The target is a bacterial mRNA interferase.

Target sequence: MKEQFDIWLVNLNPARGTEPGKIRPSVIIQTNLLNQVGHPSTLICPITSQISEDENILRVKVDQKETGLDQDSEILVDQIRALDNRRFLEKLGKISKEKALELQEKLKALMDF

Starting binder sequence: MSPRQRSIYEIFLDGQADGGFSEEEIRDTAAWFEEMFRKYGTPEELEEFREMLEKVLERLRSS

Here is the predicted structure of the unmutated complex.
């Protein structure tokens, strides 16, 4: 069952060239109202292990211990996207309440609100 | 095109450039942006976003 602020491994196909496809962790930002009724797609932000050296308003840092990720990572706030539910492969963990609040604030700031 | 609109267009272009995202996924992403513009933006911003969305969908359908 997918819930808001869970971290899931997702298939971000398509493959390009000889790449077999892009499988990446992502954090669910979709409201649980939609998750509970089985909406066919789920809104996410991707997660990258390529840590930026500078502070970035469009990134939220998450660490390995709190998330179950293989390494410290960053949420890519500006790459928000709905994915078909069939792309969701495996739950990895969830972000902390502190990081969830930071993510929500940055999502609002993304639209200059 | 404003910097905000350009950033949004780039998100949809990632879907087109990758060739793996369905029209349904793009429309569901767009629904989130429409809600944000409706709640917090201006009618002009919402209209501009909708025009950009239709251009993206036209491009996707013609590929």
């Amino acid at each position: 069952m997918k819930e808001q602020f869970d971290i899931w491994l997702v298939n971000l196909n398509p493959a390009r060239g000889t790449e077999p496809g892009k499988i990446r962790p992502s954090v669910i930002i979709q409201t649980n109202l939609l998750n509970q009724v089985g909406h066919p797609s789920t809104l996410i932000c991707p997660i990258t292990s390529q840590i930026s050296e500078d502070e970035n308003i469009l990134r939220v840092k998450v660490d390995q211990k709190e998330t179950g990720l293989d390494q410290d990572s960053e949420i890519l706030v500006d790459q928000i996207r709905a994915l078909d539910n069939r792309r969701f492969l495996e739950k990895l963990g969830k972000i902390s309440k502190e990081k969830a609040l930071e993510l929500q604030e940055k999502l609002k700031a993304l639209m200059d609100f | 095109m404003s910097p905000r609109q350009r950033s949004i267009y780039e998100i949809f272009l990632d879907g087109q450039a990758d060739g793996g995202f369905s029209e349904e996924e793009i429309r569901d992403t767009a629904a989130w942006f429409e809600e944000m513009f409706r709640k917090y933006g201006t009618p002009e911003e919402l209209e501009e976003f909708r025009e950009m969305l239709e251009k993206v969908l036209e491009r996707l359908r013609s590929s």

All structures and effects on binding described here were inferred by computation, and none was observed in an experiment.

## Design 1

My read on the binder changes G15E and F37I was probably no real difference in predicted affinity. In helix 1, G15 had no stable contact, and glutamate only grazed target R81. In helix 2, isoleucine rested against target M111 as F37 had, although binder M36 lost touch with target F113. The starting sequence remained the baseline, the design on which the next changes were made.

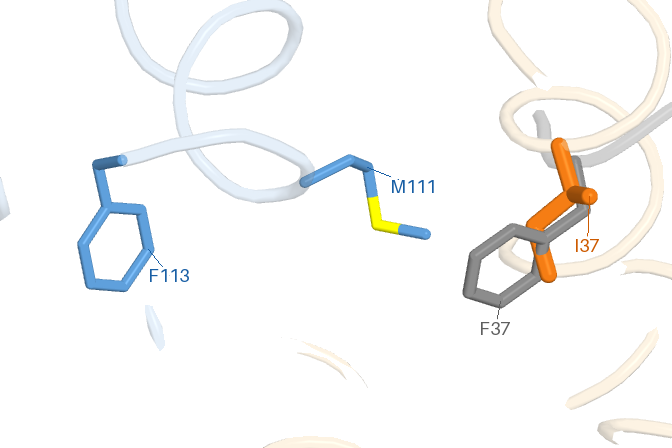
F37I near target M111 and F113, with the old side chain gray, the new one orange and target residues blue. Only one of the repeated predictions is pictured each time, with dashes for its possible hydrogen bonds; a bond that most other predictions lack is treated as absent in the text.

## Design 2

The variant with R4H, E25W and Y40W was predicted to bind less strongly than the baseline and was dropped. It could not be placed reliably on the target. Binder R4 had formed a salt bridge with target D112, and Y40 had lain against F113. Binder E25, in helix 2, had paired with target R87 and hydrogen-bonded to the backbone of D84. Removing the charged partners of D112 and R87 may have outweighed any benefit from larger rings.

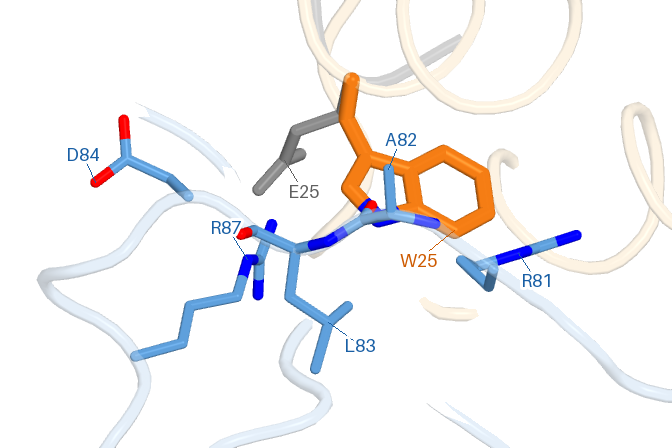
E25W overlaid on the baseline pose, near target R81, D84 and R87.

## Design 3

Predicted binding with I11Q and F33L worsened, so neither was kept. Binder I11, in helix 1, had brushed target D78 and I80, while F33, in helix 2, had nestled against I80 and M111. No dependable pose emerged. A polar amide and a smaller hydrophobe may have covered this greasy surface less well.

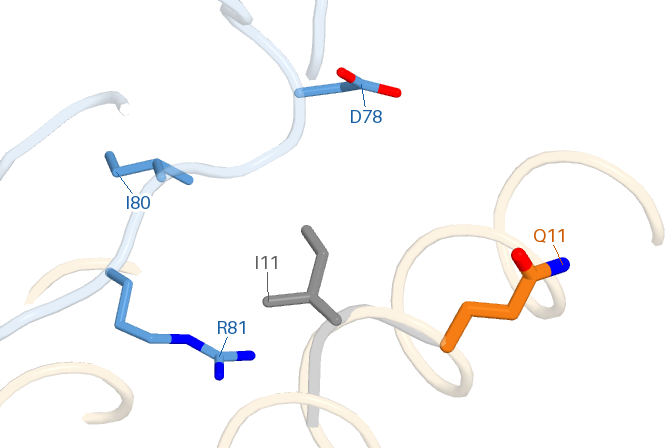
I11Q overlaid on the baseline pose, near target D78, I80 and R81.

## Design 4

With D18I and F21R, the modelled interaction was disfavoured, and the baseline stood. Binder D18 had only skimmed target R16, but F21, in the loop between the helices, had lain against R81, L83 and R87. The variant's position was uncertain. Losing an acid and adding an arginine near these target arginines plausibly introduced repulsion.

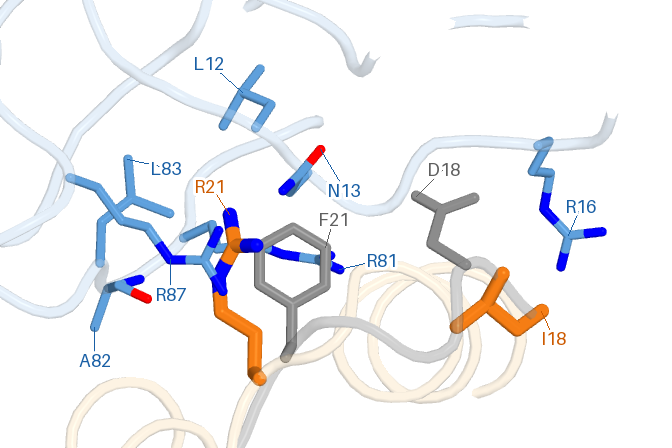
F21R and D18I overlaid on the baseline pose, near target R16, R81, L83 and R87.

## Design 5

I read G19A and W32F as a probable loss in predicted affinity, and both were discarded. Binder G19, in the loop, had made only slight contact with target P14, whereas W32, in helix 2, had met the hydrophobic L43, I80 and L107. No trustworthy pose was found. Phenylalanine may have underfilled that site, or alanine may have restricted the loop.

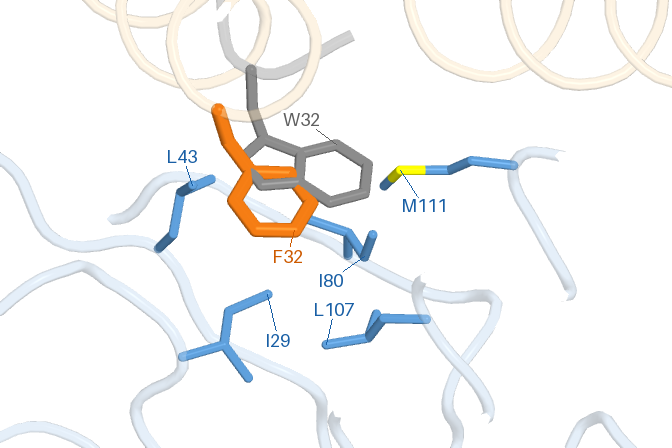
W32F near target L43, I80, L107 and M111.

## Design 6

The D28I and M36I variant was expected to bind more weakly than the baseline and was set aside. In helix 2, D28 had hydrogen-bonded to target S41, and M36 had reached M111 and F113. The new complex was poorly defined. Isoleucine has no side-chain group for hydrogen bonding and is shorter and stiffer than methionine, so either change could have been costly.

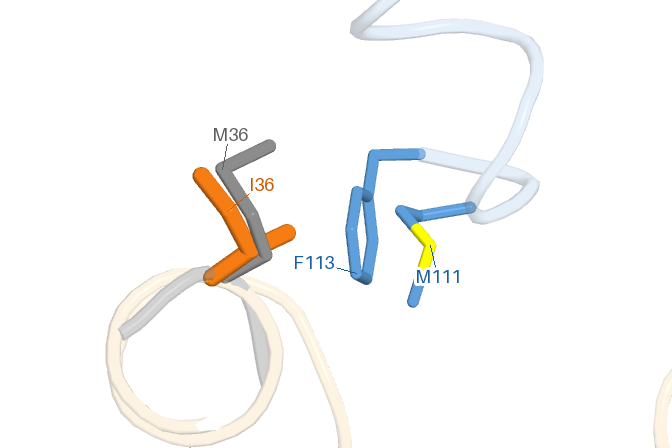
M36I overlaid on the baseline pose, near target M111 and F113.

## Design 7

Predicted binding with G15N and F21I improved, and this became the baseline. Where glycine had offered no lasting contact, binder N15 leaned on target Q79 and hydrogen-bonded to the backbone of I80. Binder I21 only grazed target R81 and R87, giving up most of phenylalanine's packing. Elsewhere, binder E25 no longer crowded the like-charged target D84, and M36 lost contact with F113. The new hydrogen bond was an attractive explanation, since an amide suits exposed backbone groups, but the changes were not tested separately.

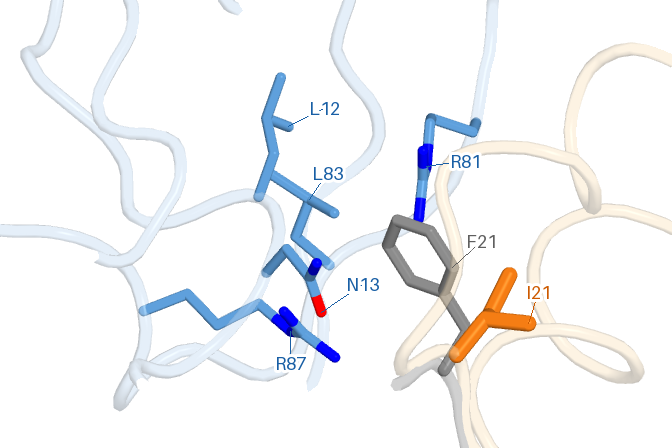
F21I near target R81, L83 and R87.

## Design 8

With E10Q and D18E, the computed interaction was favoured, and both were carried forward. Binder position 10 had no stable contact before or after. In the baseline, D18 had paired with target R81; the longer E18 paired with K22 instead and made a backbone hydrogen bond to N13. Binder N15 shifted its packing from target Q79 to R81, I11 gained L110, W32 gained M111, and E25 stopped packing against D84. Glutamate's reach may have allowed a better overall fit, though E10Q could also have contributed.

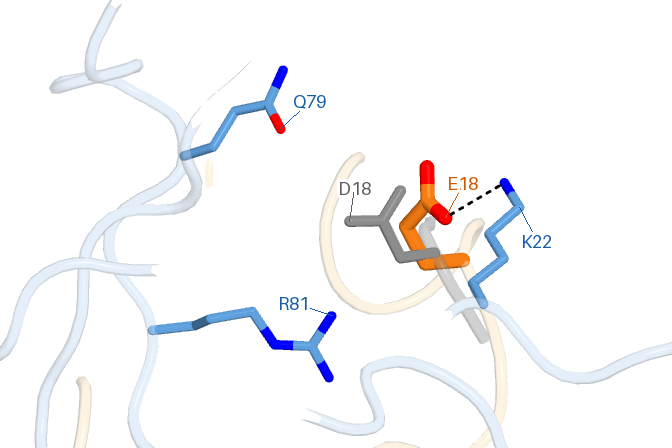
D18E near target K22, Q79 and R81.

## Design 9

My reading of E25Q, F33A and Y40H was a large loss in predicted affinity, so the baseline stayed. Binder E25 had paired with target R87, F33 had covered I80, L110 and M111, and Y40 had touched F113. No reliable pose remained. Neutralizing the acid while stripping away hydrophobic surface probably weakened both ends of helix 2.

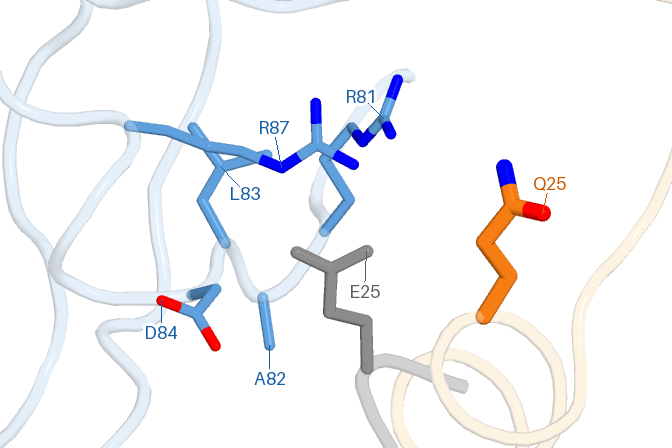
E25Q overlaid on the baseline pose, near target D84 and R87.

## Design 10

The R4A and I21K variant was predicted to bind far less strongly than the baseline and was not retained. Binder R4 had by now been hydrogen-bonding to the backbone of target M111 and D112 and resting on M111 and F113, all beyond alanine's reach. Lysine replaced a lightly engaged isoleucine with a positive charge near target R81 and R87. Either could explain why the variant found no clear placement.

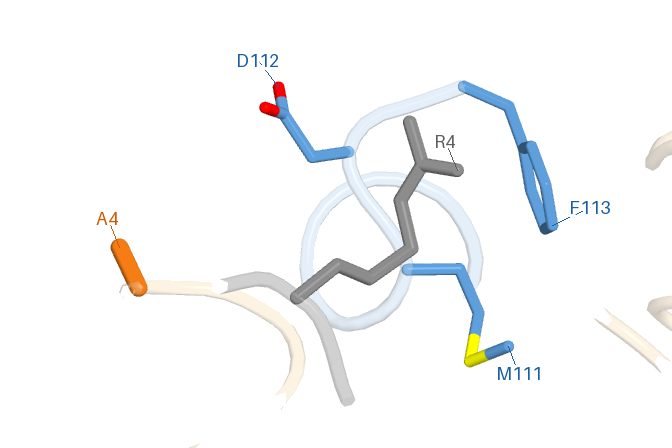
R4A overlaid on the baseline pose, near target M111, D112 and F113.

## Design 11

Modelled binding with R4T, D28F and F37L worsened sharply, and none was kept. The pose was unreliable. Threonine was probably too short to replace binder R4 at the target's C-terminus, and phenylalanine could not reproduce D28's hydrogen bonds to target H39 and S41. Leucine also offered less surface than F37 had presented to target M111 and F113.

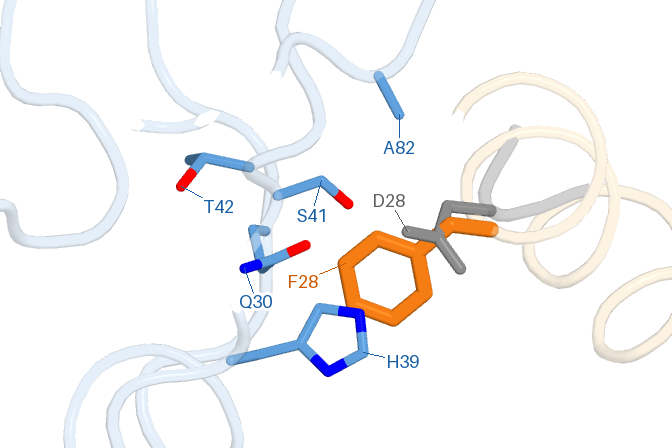
D28F overlaid on the baseline pose, near target H39 and S41.

## Design 12

Under I11L and F37Q, the predicted interaction was strongly disfavoured, leaving the baseline in place. Binder I11 had fitted against target D78 and L110, and F37 against M111 and F113. No convincing complex formed in the model. A polar glutamine facing hydrophobic residues seemed the likelier problem, although leucine's different branching may have mattered too.

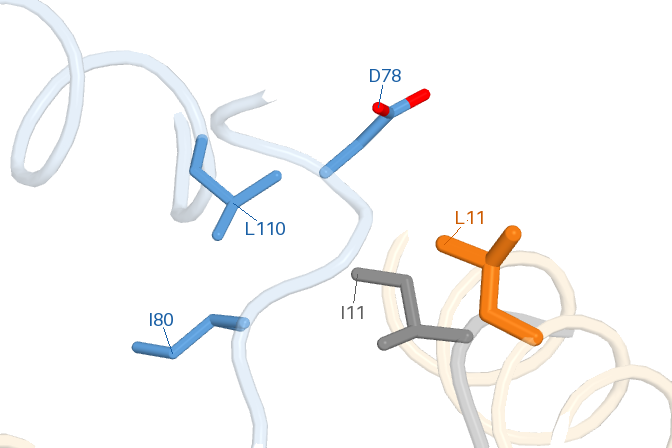
I11L overlaid on the baseline pose, near target D78, I80 and L110.

## Design 13

I took W32L and M36F to mean a steep loss in predicted affinity, and both were discarded. Binder W32 had spanned target L43, I80, L107, L110 and M111, while M36 had touched K108 and M111. The variant's placement was doubtful. Both replacements were hydrophobic, so shape was the likely issue: a larger residue one helical turn away did not make up for the missing tryptophan.

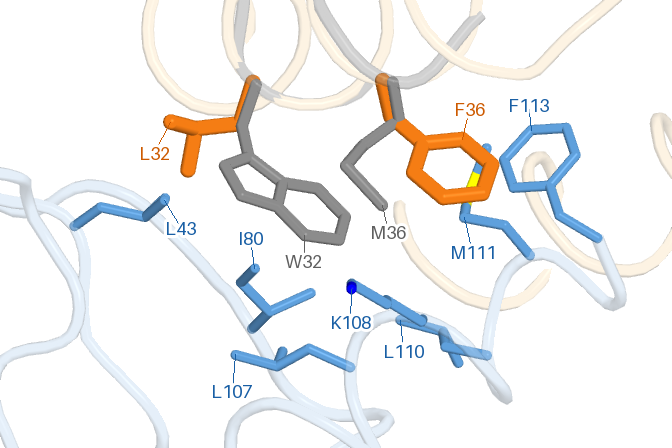
W32L and M36F overlaid on the baseline pose, near target L43, I80, L107 and M111.

## Design 14

The variant carrying N15R, E18Q and D28L was expected to bind much more weakly than the baseline and was dropped. Binder N15 had hydrogen-bonded to the backbone of target I80, E18 had paired with K22, and D28 had bonded to H39 and S41. No firm pose was obtained. The changes removed acidic partners and put an arginine beside target R81, probably spoiling the polar match.

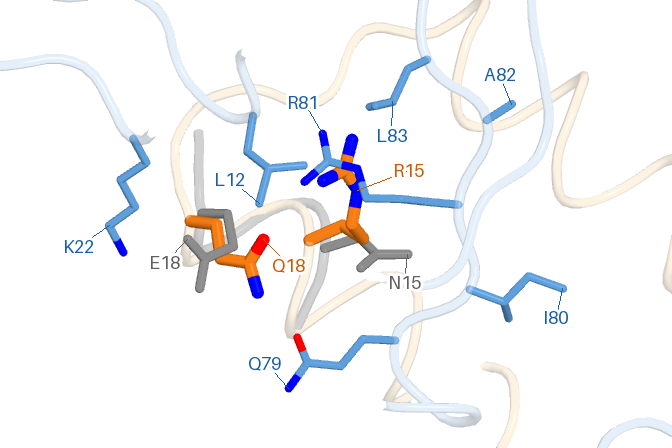
N15R and E18Q overlaid on the baseline pose, near target K22, I80 and R81.

## Design 15

Computed binding with I11V and E25Y worsened greatly, so the baseline held. Valine shortened the binder side chain facing target D78 and L110. Tyrosine replaced a glutamate that had fitted against target A82 and L83, bonded to the D84 backbone and paired with R87. With the pose unresolved, the lost charge and added bulk were plausible causes only.

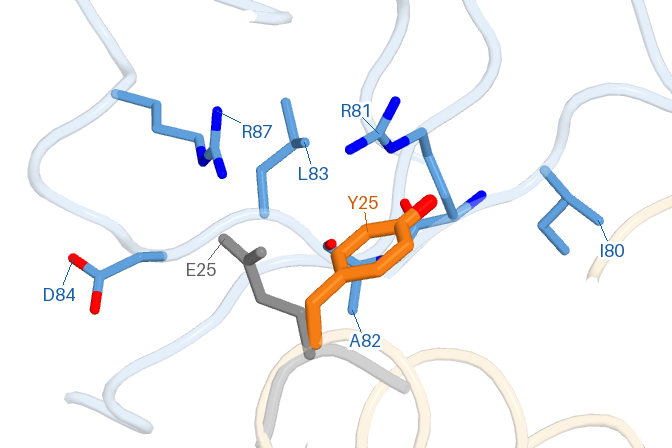
E25Y overlaid on the baseline pose, near target A82, L83, D84 and R87.

## Design 16

With G20N, I21V and E25Q, the modelled interaction was heavily disfavoured, and none was carried forward. Binder G20 had made a backbone hydrogen bond to target R87, I21 had brushed it, and E25 had formed a salt bridge with it. The variant had no dependable pose. Every change thus bore on the same arginine, and asparagine may also have hindered a loop shape that glycine adopts easily.

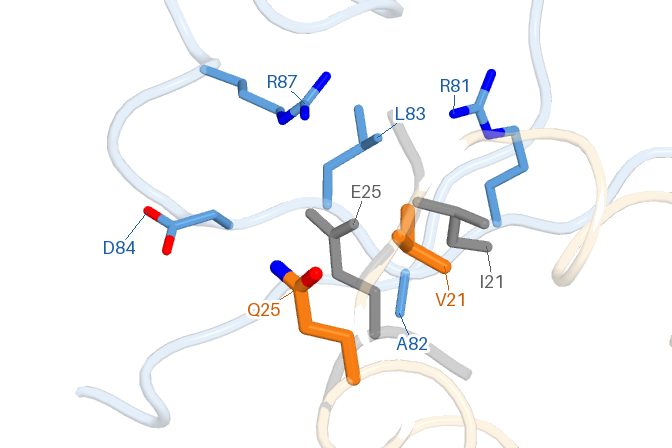
E25Q and I21V near target R81, L83, D84 and R87.

## Design 17

My read on I11V and W32H was a large drop in predicted affinity, and the baseline stayed. Binder V11 kept isoleucine's contacts with target D78 and L110. H32 hydrogen-bonded to target Q30 and touched L43, but lost I80, L107, L110 and M111. Elsewhere, binder E25 gained a salt bridge to target R81 and R4 touched D112, while E18 lost N13 and M36 lost K108. The new polar contacts apparently could not repay the loss of hydrophobic burial.

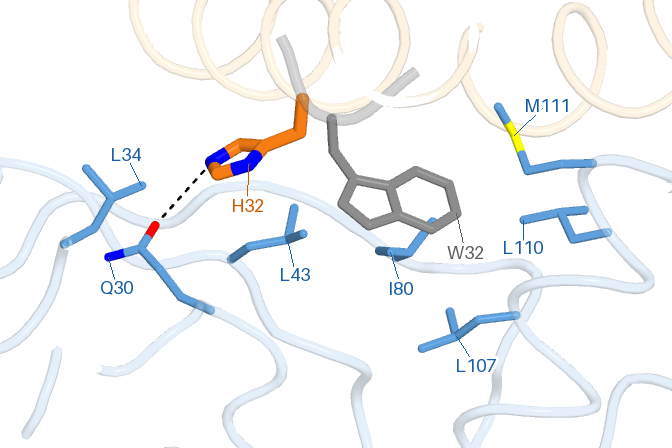
W32H near target Q30, L43, I80, L107 and M111.

## Design 18

The S7R, D14N and E24Q variant was predicted to bind more strongly than the baseline and replaced it. Binder S7, in helix 1, had made no lasting contact, whereas the long, positive arginine formed a salt bridge with target D112. Positions 14 and 24 had no stable target contact before or after. The salt bridge was the most visible explanation, but removing two negative charges may also have helped.

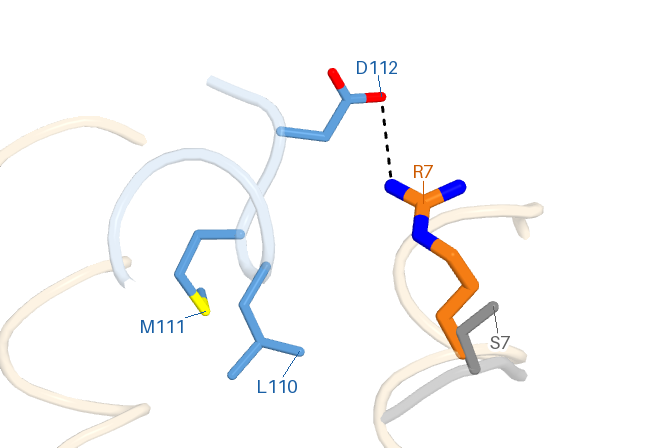
S7R near target L110, M111 and D112.

## Design 19

Predicted binding with Y9H, W32H and E35A worsened, and these changes were not kept. Binder positions 9 and 35 made no persistent contact in either form. H32 again bonded to target Q30 and kept L43 while giving up I80, L107 and M111. Binder R7 gained a hydrogen bond to the backbone of target L110 and I11 reached I80, but F37 lost M111. The repeated pattern pointed to histidine being too small and polar here, although W32H was never tested alone.

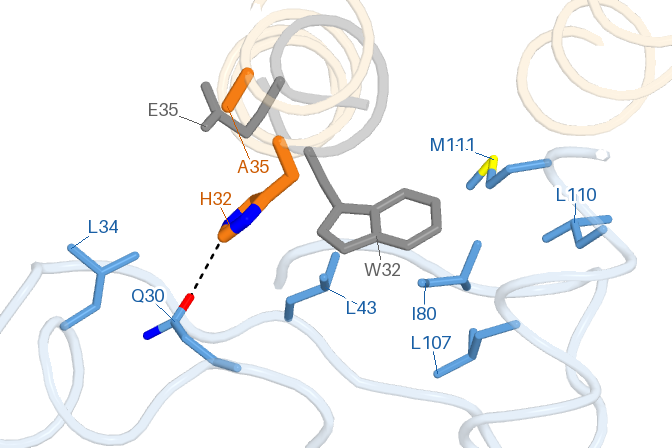
W32H and E35A, with target Q30, L43, I80, L107 and M111.

## The final design

Design 18 was the best overall, with a well-defined modelled interface and far better predicted binding than the start. It carried S7R, E10Q, D14N, G15N, D18E, F21I and E24Q.

Final binder sequence: MSPRQRRIYQIFLNNQAEGGISEQEIRDTAAWFEEMFRKYGTPEELEEFREMLEKVLERLRSS

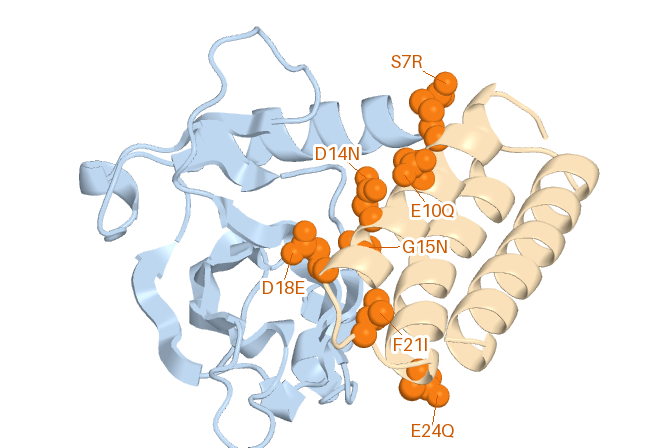
The final complex, with the target pale blue, the binder pale orange and side chains that differ from the start as orange spheres.

## What this target wants

The predictions favoured a hydrophobic binder face over target L43, I80, L107, L110, M111 and F113. Binder W32 was central, and every design that replaced it with something smaller fared worse. F33, M36, F37 and Y40 extended that face along helix 2, with I8 and I11 contributing from helix 1. Isoleucine was tolerated at 37 in an early design.

Around this core, the predictions favoured matched polar partners. Arginines at binder positions 4 and 7 engaged the target's C-terminus around D112. N15 and T29 hydrogen-bonded to the target backbone at I80 and A82, and D28 bonded to S41. Glutamates at 18 and 25 paired with target K22 and R87, with the backbone of G20 also holding R87.

The models argued against small or polar residues in the hydrophobic face, shortening R4, replacing E25 or D28 with uncharged residues, and placing positive charges at binder positions 15 or 21 near the target's arginines. Because changes always came in groups, these preferences remained inferences from recurring patterns.